Side-chain substitutions in an antibody against a heavy-metal-associated domain

The target was a heavy-metal-associated domain-containing protein from Natrinema.

Target sequence: MDEYTIEVPAMTCEGCEIVITGAVSVLSGVGKVDADAANGRVTIYGDPSAEPRVREAIEKAGYDVLE

Starting antibody Fv, numbered sequentially along each chain: VH: EVQLVESGGGLVQPGGSLRLSCAASGFTISDYRMNWVRQAPGKGLEWVGEIKHNPDYDTTHYAESVKGRFTISRDDSKNSLYLQMNSLKTEDTAVYYCARGGRSRYNYNNPYYGDAPWGQGTTVTVSS VL: DIVMTQTPLSLSVTPGQPASISCKSSQSLYVGFGLSMLNWVLQKPGQSPQRLIYEASKRDSGVPDRFSGSGSGTDFTLKISRVEAEDVGVYYCMQVLNRRTFGQGTKLEIK

This is the structural model for those sequences.
């Protein structure tokens, strides 16, 4: 299973982790999601081709992502 | 069915120690944030602390009133949550509940999202 | 810490009549997707707490539809359209945004 990481500096709270996990985990091509507010990072386990949609879902939730 | 059962409460003198257990069934505890909440006699609910599983470590947080004295841990092989309480004070007298929080690494559409179920509670009395 | 303030602290209601409980947080509980991280919990006499409402407005499984939650951000309301005898107990709002804090509780009694 492939993994990739997205930097999400605005994810600073436990509620933020839960919301981002929920928004991303329902997307096709996404297996598991590990949102870590302590480091501002989201780790995705799944098909890397989903990454653009994952980034879009996080931004639609109101959280900027870094390149 | 999803169930939480606390145990290990009792009477202890100030300065003593006690270990509470919370046995989970019907779900895997490492997939969820887990909480301890207490209720002093005749009072409202007070959060004690939480544990969240991450791939390589656990994250724990504690209320200021218990920080440094209480430790939350889990044993995945027994599907159980623990609260180690040291340096107990009379103010720690309460019914202690464990409660399942939100998913720590899985999908948003699960209807059991956030702080359910709660266990039946176990009573801790700290008295001379 | 996020302070949760409930009003009223007690209610005495004739069966069949509505009830309304207000909860205010000291900071916004909004996290995106139109969601606010607020739960309502009921503790019936002699029982452990049980979740009624999560995400401000979603009823837990098995909760009667006479219970409804509303509000967002900092102002939240729990309504019971027709109070029944089984509804007695203490209602708490709780924020689940970061750590947990609870309102003081609202005791509901039948008159």
């Amino acid at each position: 299973m492939d993994e990739y990481t997205i930097e999400v500096p605005a994810m600073t709270c436990e509620g933020c982790e839960i919301v981002i996990t929920g928004a991303v985990s329902v997307l096709s091509g996404v297996g598991k999601v590990d949102a870590d507010a302590a480091n501002g990072r989201v780790t995705i386990y799944g098909d890397p081709s989903a990454e653009p949609r994952v980034r879009e879902a996080i931004e639609k939730a109101g959280y900027d992502v870094l390149e | 069915e999803v169930q939480l059962v606390e145990s290990g409460g009792g009477l202890v003198q100030p300065g003593g120690s006690l270990r509470l257990s919370c046995a989970a069934s019907g779900f895997t505890i490492s997939d969820y944030r887990m909480n301890w909440v207490r209720q002093a006699p005749g009072k409202g609910l007070e959060w004690v602390g939480e544990i969240k599983h991450n791939p390589d470590y656990d994250t724990t947080h504690y209320a200021e009133s218990v920080k440094g004295r209480f430790t939350i841990s889990r044993d995945d092989s027994k599907n159980s949550l623990y609260l180690q309480m040291n340096s107990l004070k009379t103010e720690d007298t309460a019914v202690y509940y464990c409660a399942r929080g939100g998913r720590s690494r899985y999908n948003y559409n699960n209807p059991y999202y956030g702080d359910a179920p709660w266990g039946q509670g176990t009573t801790v009395t700290v008295s001379s | 810490d996020i302070v949760m303030t409930q009003t009223p602290l007690s209610l005495s209601v004739t069966p069949g009549q509505p009830a309304s409980i207000s909860c205010k947080s000291s900071q916004s509980l909004y996290v995106g997707f139109g969601l606010s991280m607020l739960n309502w919990v009921l503790q019936k006499p002699g029982q452990s707490p049980q979740r009624l409402i999560y995400e401000a407005s979603k009823r837990d499984s098995g909760v009667p539809d006479r219970f409804s939650g509303s509000g967002s951000g900092t102002d939240f309301t729990l309504k019971i359209s027709r109070v029944e005898a089984e509804d007695v107990g203490v209602y708490y709002c709780m924020q689940v945004l970061n750590r947990r804090t609870f309102g003081q509780g609202t005791k509901l009694e039948i008159k």

All structures and binding effects here were predicted by a model, and experiments might show otherwise.

1. Heavy-chain G101S with light-chain F33L/L97S gave stronger predicted binding, and this mutant became the working design. Light-chain S97 gave up leucine's packing against target C13, but its backbone hydrogen-bonded to E14 as well as G15. Light-chain L33 kept target V19 and A61 while losing A23, and heavy-chain S101 grazed target E14. The added backbone bonding may have helped, although no substitution was tested alone.

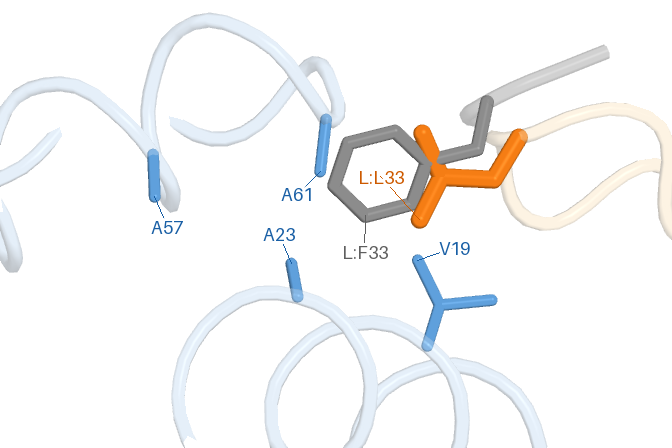
Light-chain F33L, with the old side chain in gray, the new one in orange, and target V19, A23, A57 and A61 in blue. Each close-up shows one of several predicted models, with close polar atoms joined by dashes; some don't hold up in repeat predictions, and the text doesn't count them.

2. Light-chain L33V/N98V lowered predicted affinity and was discarded. The shorter V33 still met target V19 but no longer reached A61, and V98 only brushed target T12 and C13, where asparagine had rested against C13. Light-chain L35 also lost target V19, so looser packing is a plausible cause.

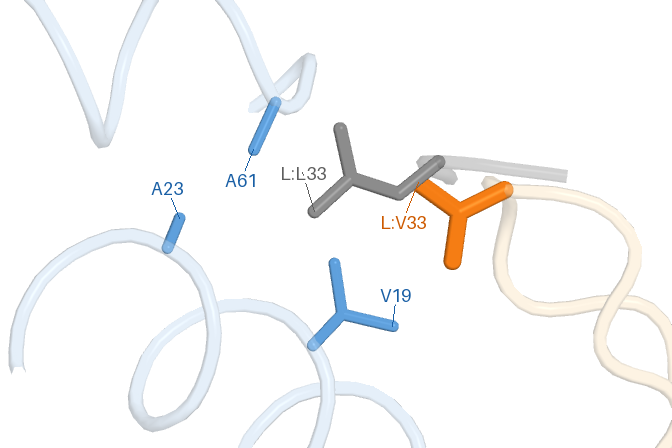
Light-chain L33V beside target V19, A23 and A61.

3. Heavy-chain R103Y/N109D came out ahead in the prediction and was carried forward. Neither original residue had a lasting target contact, nor did D109. Y103, however, settled against target I18, and heavy-chain S101 gained a hydrogen bond to target E14. An aromatic ring suits a nonpolar helix residue such as isoleucine, though an indirect contribution from D109 cannot be excluded.

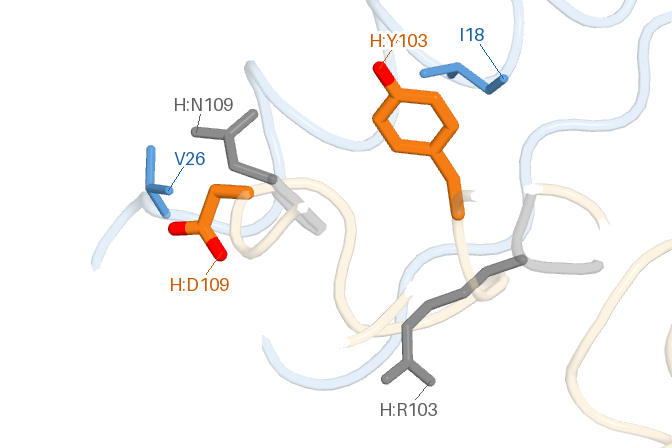
Heavy-chain R103Y/N109D with target I18 and V26, the old binder overlaid on the new pose.

4. Heavy-chain R105K with light-chain R100E was expected to be a weaker binder, so the working design stood. Heavy-chain R105 had formed a salt bridge with target D34, whereas lysine merely skimmed V33 despite carrying the same charge. The light-chain charge reversal removed a bridge to target E14. Heavy-chain K52 picked up that glutamate, apparently without making up the losses.

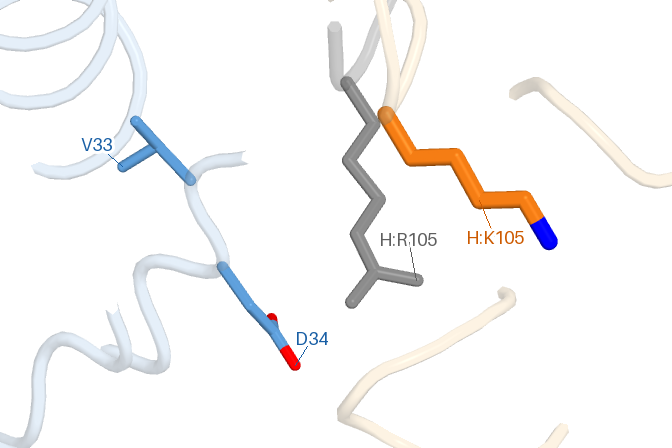
Heavy-chain R105K near target V33 and D34.

5. With heavy-chain K52Y/Y106E, predicted binding was weaker, and neither substitution was kept. Y52 lay against target A38, replacing lysine's faint contacts with E17 and D36. E106 lost tyrosine's packing against target K32 and formed no stable salt bridge in return, although the charges were complementary. The binder also shifted, and light-chain L33 and L35 lost nonpolar contacts, which may have added to the cost.

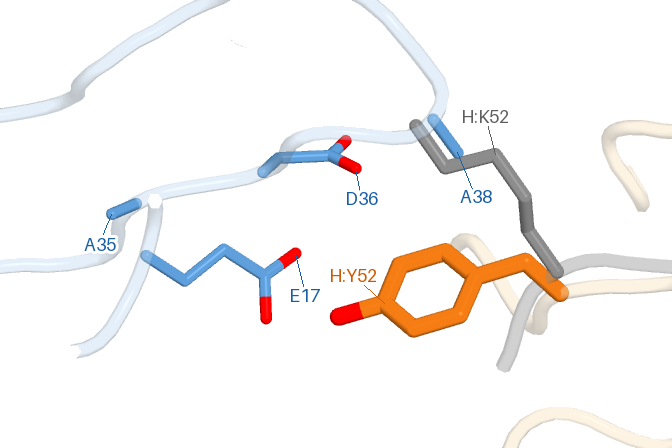
Heavy-chain K52Y with target E17, A35, D36 and A38, the old binder overlaid on the new pose.

6. Heavy-chain R33A/R105H came out behind in the prediction and was set aside. R33 had lain against target E14 and formed salt bridges with E14 and E17, all of which alanine lost. H105 exchanged the bridge to target D34 for glancing contacts with T21, S25 and V33, and the pose moved. Removing arginines from this acidic surface probably explains the result.

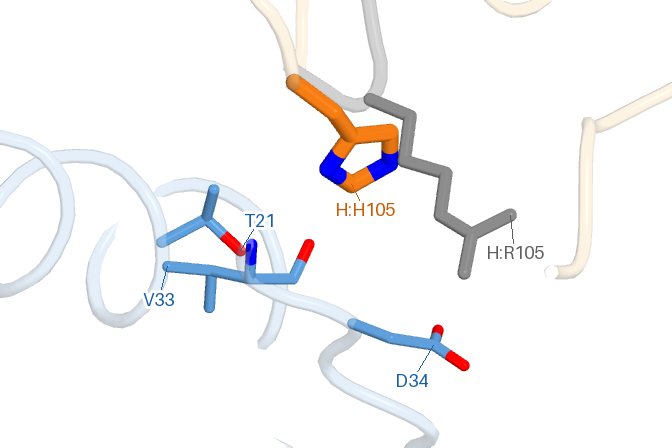
Heavy-chain R105H near target T21, V33 and D34.

7. For heavy-chain Y106N with light-chain V31A, predicted affinity was far lower, leaving the working design unchanged. Heavy-chain N106 let go of target K32. Light-chain A31 retained contact with target G15 and a backbone hydrogen bond to Y63, but fell short of V19. Light-chain S97 and N98 lost contacts too, suggesting that the smaller side chains loosened the fit beyond their own positions.

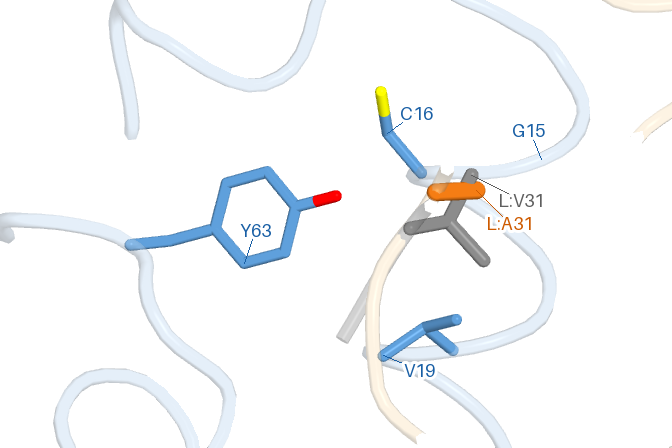
Light-chain V31A among target G15, C16, V19 and Y63.

8. Heavy-chain Y103W with light-chain R100K weakened predicted binding and was not adopted. Both substitutions preserved the local interaction: tryptophan still covered target I18, and lysine still paired with target E14. Heavy-chain S101 lost its hydrogen bond to that glutamate, while heavy-chain Y108 gained packing against target V26. These contacts do not clearly explain the decline.

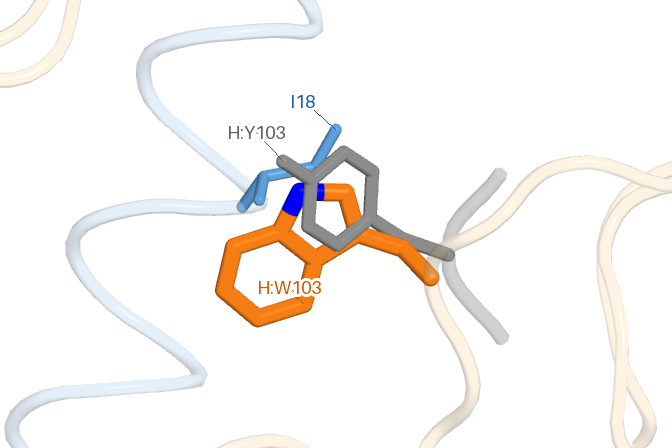
Heavy-chain Y103W beside target I18.

9. Heavy-chain R105E with light-chain L33R fell far behind in the prediction and was dropped. Heavy-chain E105 lost the salt bridge to target D34 and hardly reached K32. Light-chain R33 kept target V19 and A61, adding A23 and a hydrogen bond to the V19 backbone, but light-chain L35 lost its packing there. The broken bridge, a charge placed on a nonpolar patch, or both could have outweighed the new contacts.

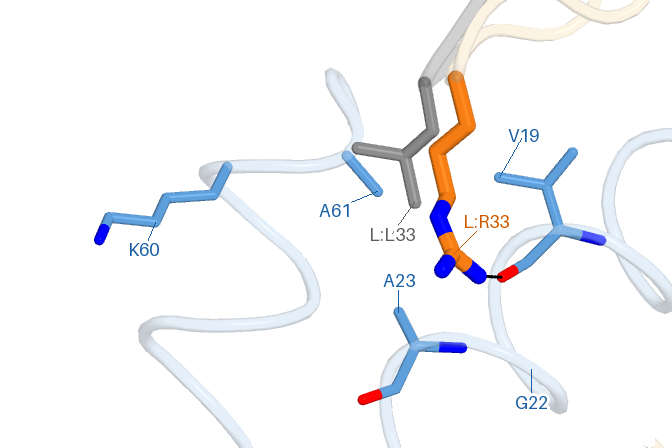
Light-chain L33R with target V19, G22, A23, K60 and A61.

10. Heavy-chain H53K with light-chain R99G raised predicted affinity, and both substitutions entered the working design. Neither position made a persistent target contact before or after. Next door, heavy-chain K52 gained a hydrogen bond to the backbone of target A35. The benefit may therefore have been indirect, perhaps through the way the loops sat.

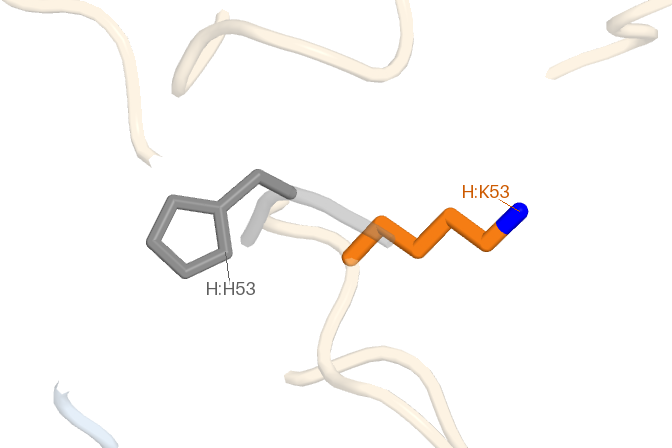
Heavy-chain H53K, the old binder overlaid on the new pose, with no target residue near enough to draw.

11. Heavy-chain Y106F with light-chain R100L was expected to be a much weaker binder and was rejected. Heavy-chain F106 still lay against target K32, but the uncharged light-chain L100 could not replace arginine's salt bridge to target E14. The binder moved, separating heavy-chain R33 from target E17 and heavy-chain K52 from the target A35 backbone. The lost charge is the more visible explanation, though tyrosine's hydroxyl may also have mattered.

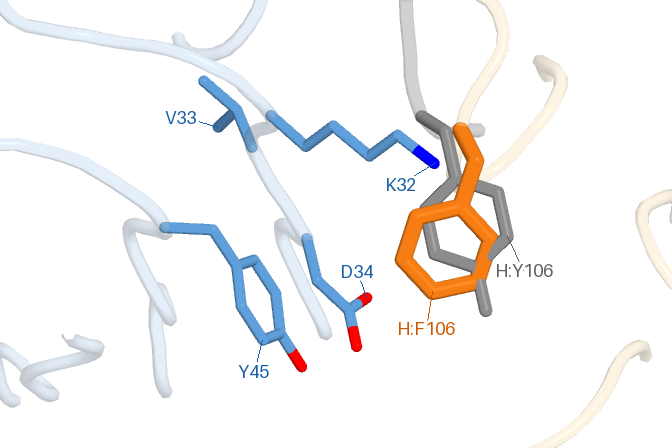
Heavy-chain Y106F near target K32, V33, D34 and Y45.

12. Predicted binding was far weaker for heavy-chain R33K/Y106H, which was not retained. K33 kept the salt bridge to target E14 but lost the packing there and the bridge to E17. Arginine's broad, flat charged group is probably better able to span both glutamates. H106 no longer held target K32, and in the altered pose heavy-chain P55 and Y57 lost their target contacts as well.

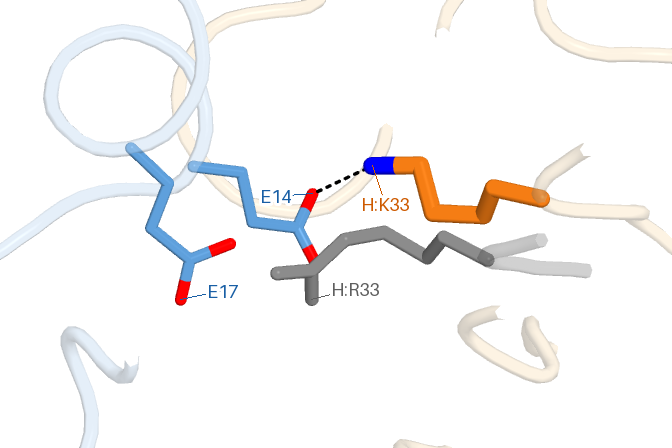
Heavy-chain R33K beside target E14 and E17.

13. Heavy-chain Y57G/S104P was expected to be a stronger binder and became the working design. Glycine gave up tyrosine's hydrogen bonds to target D36 and N39, while position 104 had no regular target contact as either serine or proline. Meanwhile, heavy-chain D56 formed a salt bridge with target R41. Removing the ring may have let that loop settle differently, and proline may have stiffened its own loop.

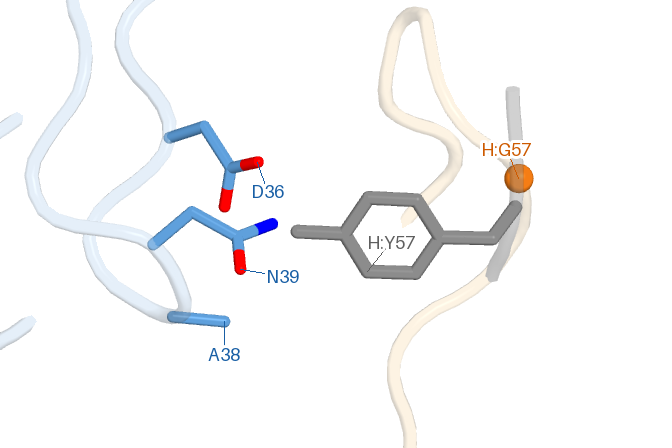
Heavy-chain Y57G near target D36, A38 and N39.

14. Heavy-chain D56R/N107T with light-chain V31T had far lower predicted affinity and was discarded. Heavy-chain R56 put a positive charge beside target R41, where aspartate had formed a salt bridge, while T107, like asparagine, made only marginal contacts. Light-chain T31, similar to valine in size but more polar, lost target V19 as alanine had. Repulsion and poorer packing could both have contributed.

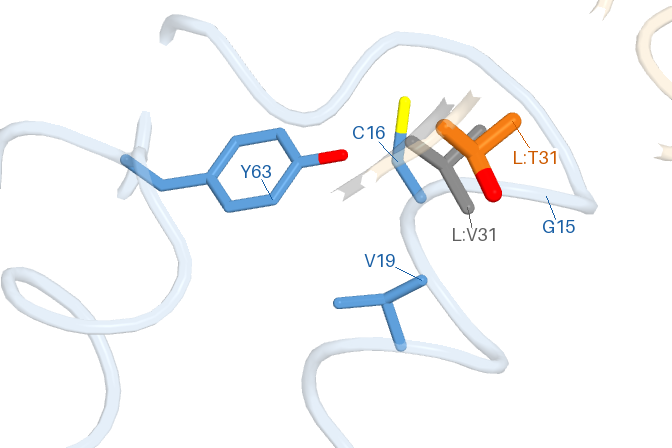
Light-chain V31T among target G15, C16, V19 and Y63.

15. Heavy-chain D56H/G57S/Y108G came out far behind in the prediction, and the working design stayed. H56 lay against target D34 and D36 and hydrogen-bonded to D34, but lost the bridge to R41. S57 added no lasting contact, and G108 lost tyrosine's packing against target G22. The pose changed, with heavy-chain K52 and N54 also losing contacts, so histidine's new interactions apparently did not compensate.

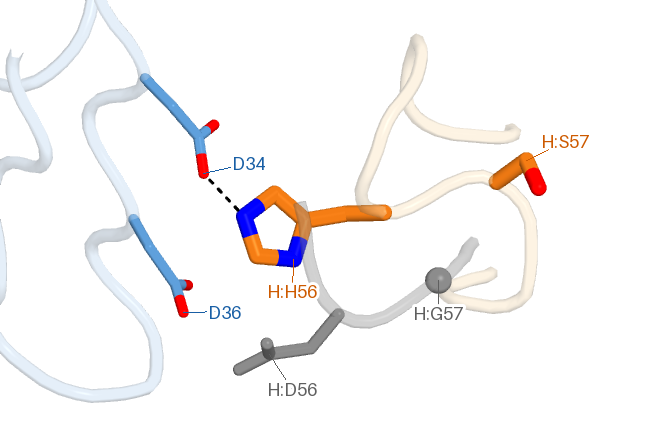
Heavy-chain D56H/G57S with target D34 and D36, the old binder overlaid on the new pose.

The best design overall was mutant 13, with far stronger predicted binding than the starting antibody. It carried heavy-chain H53K/Y57G/G101S/R103Y/S104P/N109D and light-chain F33L/L97S/R99G.

Final sequence: VH: EVQLVESGGGLVQPGGSLRLSCAASGFTISDYRMNWVRQAPGKGLEWVGEIKKNPDGDTTHYAESVKGRFTISRDDSKNSLYLQMNSLKTEDTAVYYCARSGYPRYNYDNPYYGDAPWGQGTTVTVSS VL: DIVMTQTPLSLSVTPGQPASISCKSSQSLYVGLGLSMLNWVLQKPGQSPQRLIYEASKRDSGVPDRFSGSGSGTDFTLKISRVEAEDVGVYYCMQVSNGRTFGQGTKLEIK

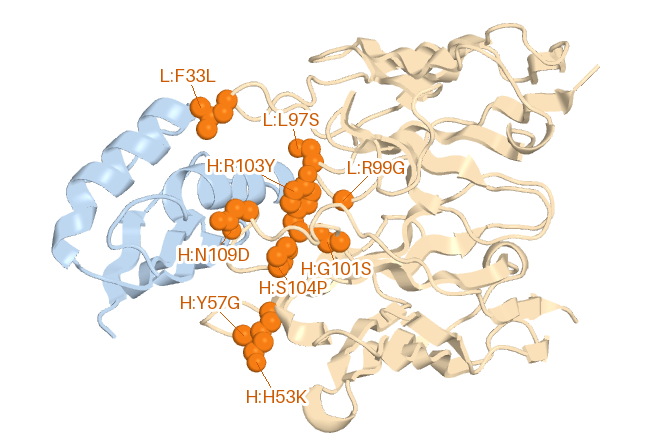
The final complex, with the target in pale blue, the binder in pale orange, and side chains that differ from the start as orange spheres.

Against this target, the predictions favored arginine facing the acidic residues: heavy-chain R33 at target E14 and E17, light-chain R100 at target E14, and heavy-chain R105 at target D34. They also favored an acid, heavy-chain D56, opposite target R41. Hydrogen bonds complemented these pairs, from heavy-chain S101 to target E14, heavy-chain K52 to the target A35 backbone, and the light-chain S97 backbone to target E14 and G15.

For packing, the predictions favored medium-sized aliphatic side chains around target V19, supplied by light-chain V31, L33 and L35. Heavy-chain tyrosines were preferred elsewhere, with Y103 on target I18, Y108 on target G22 and Y106 along the target strand from K32 to D34.

The predictions argued against removing or reversing the paired charges, and even lysine in place of those arginines appeared only in mutants that fell behind. They likewise disfavored a smaller or more polar residue at light-chain 31, valine or arginine at light-chain 33, and every tested replacement of heavy-chain Y106. Because each mutant combined substitutions, these preferences are inferences, firmest where several mutants agreed.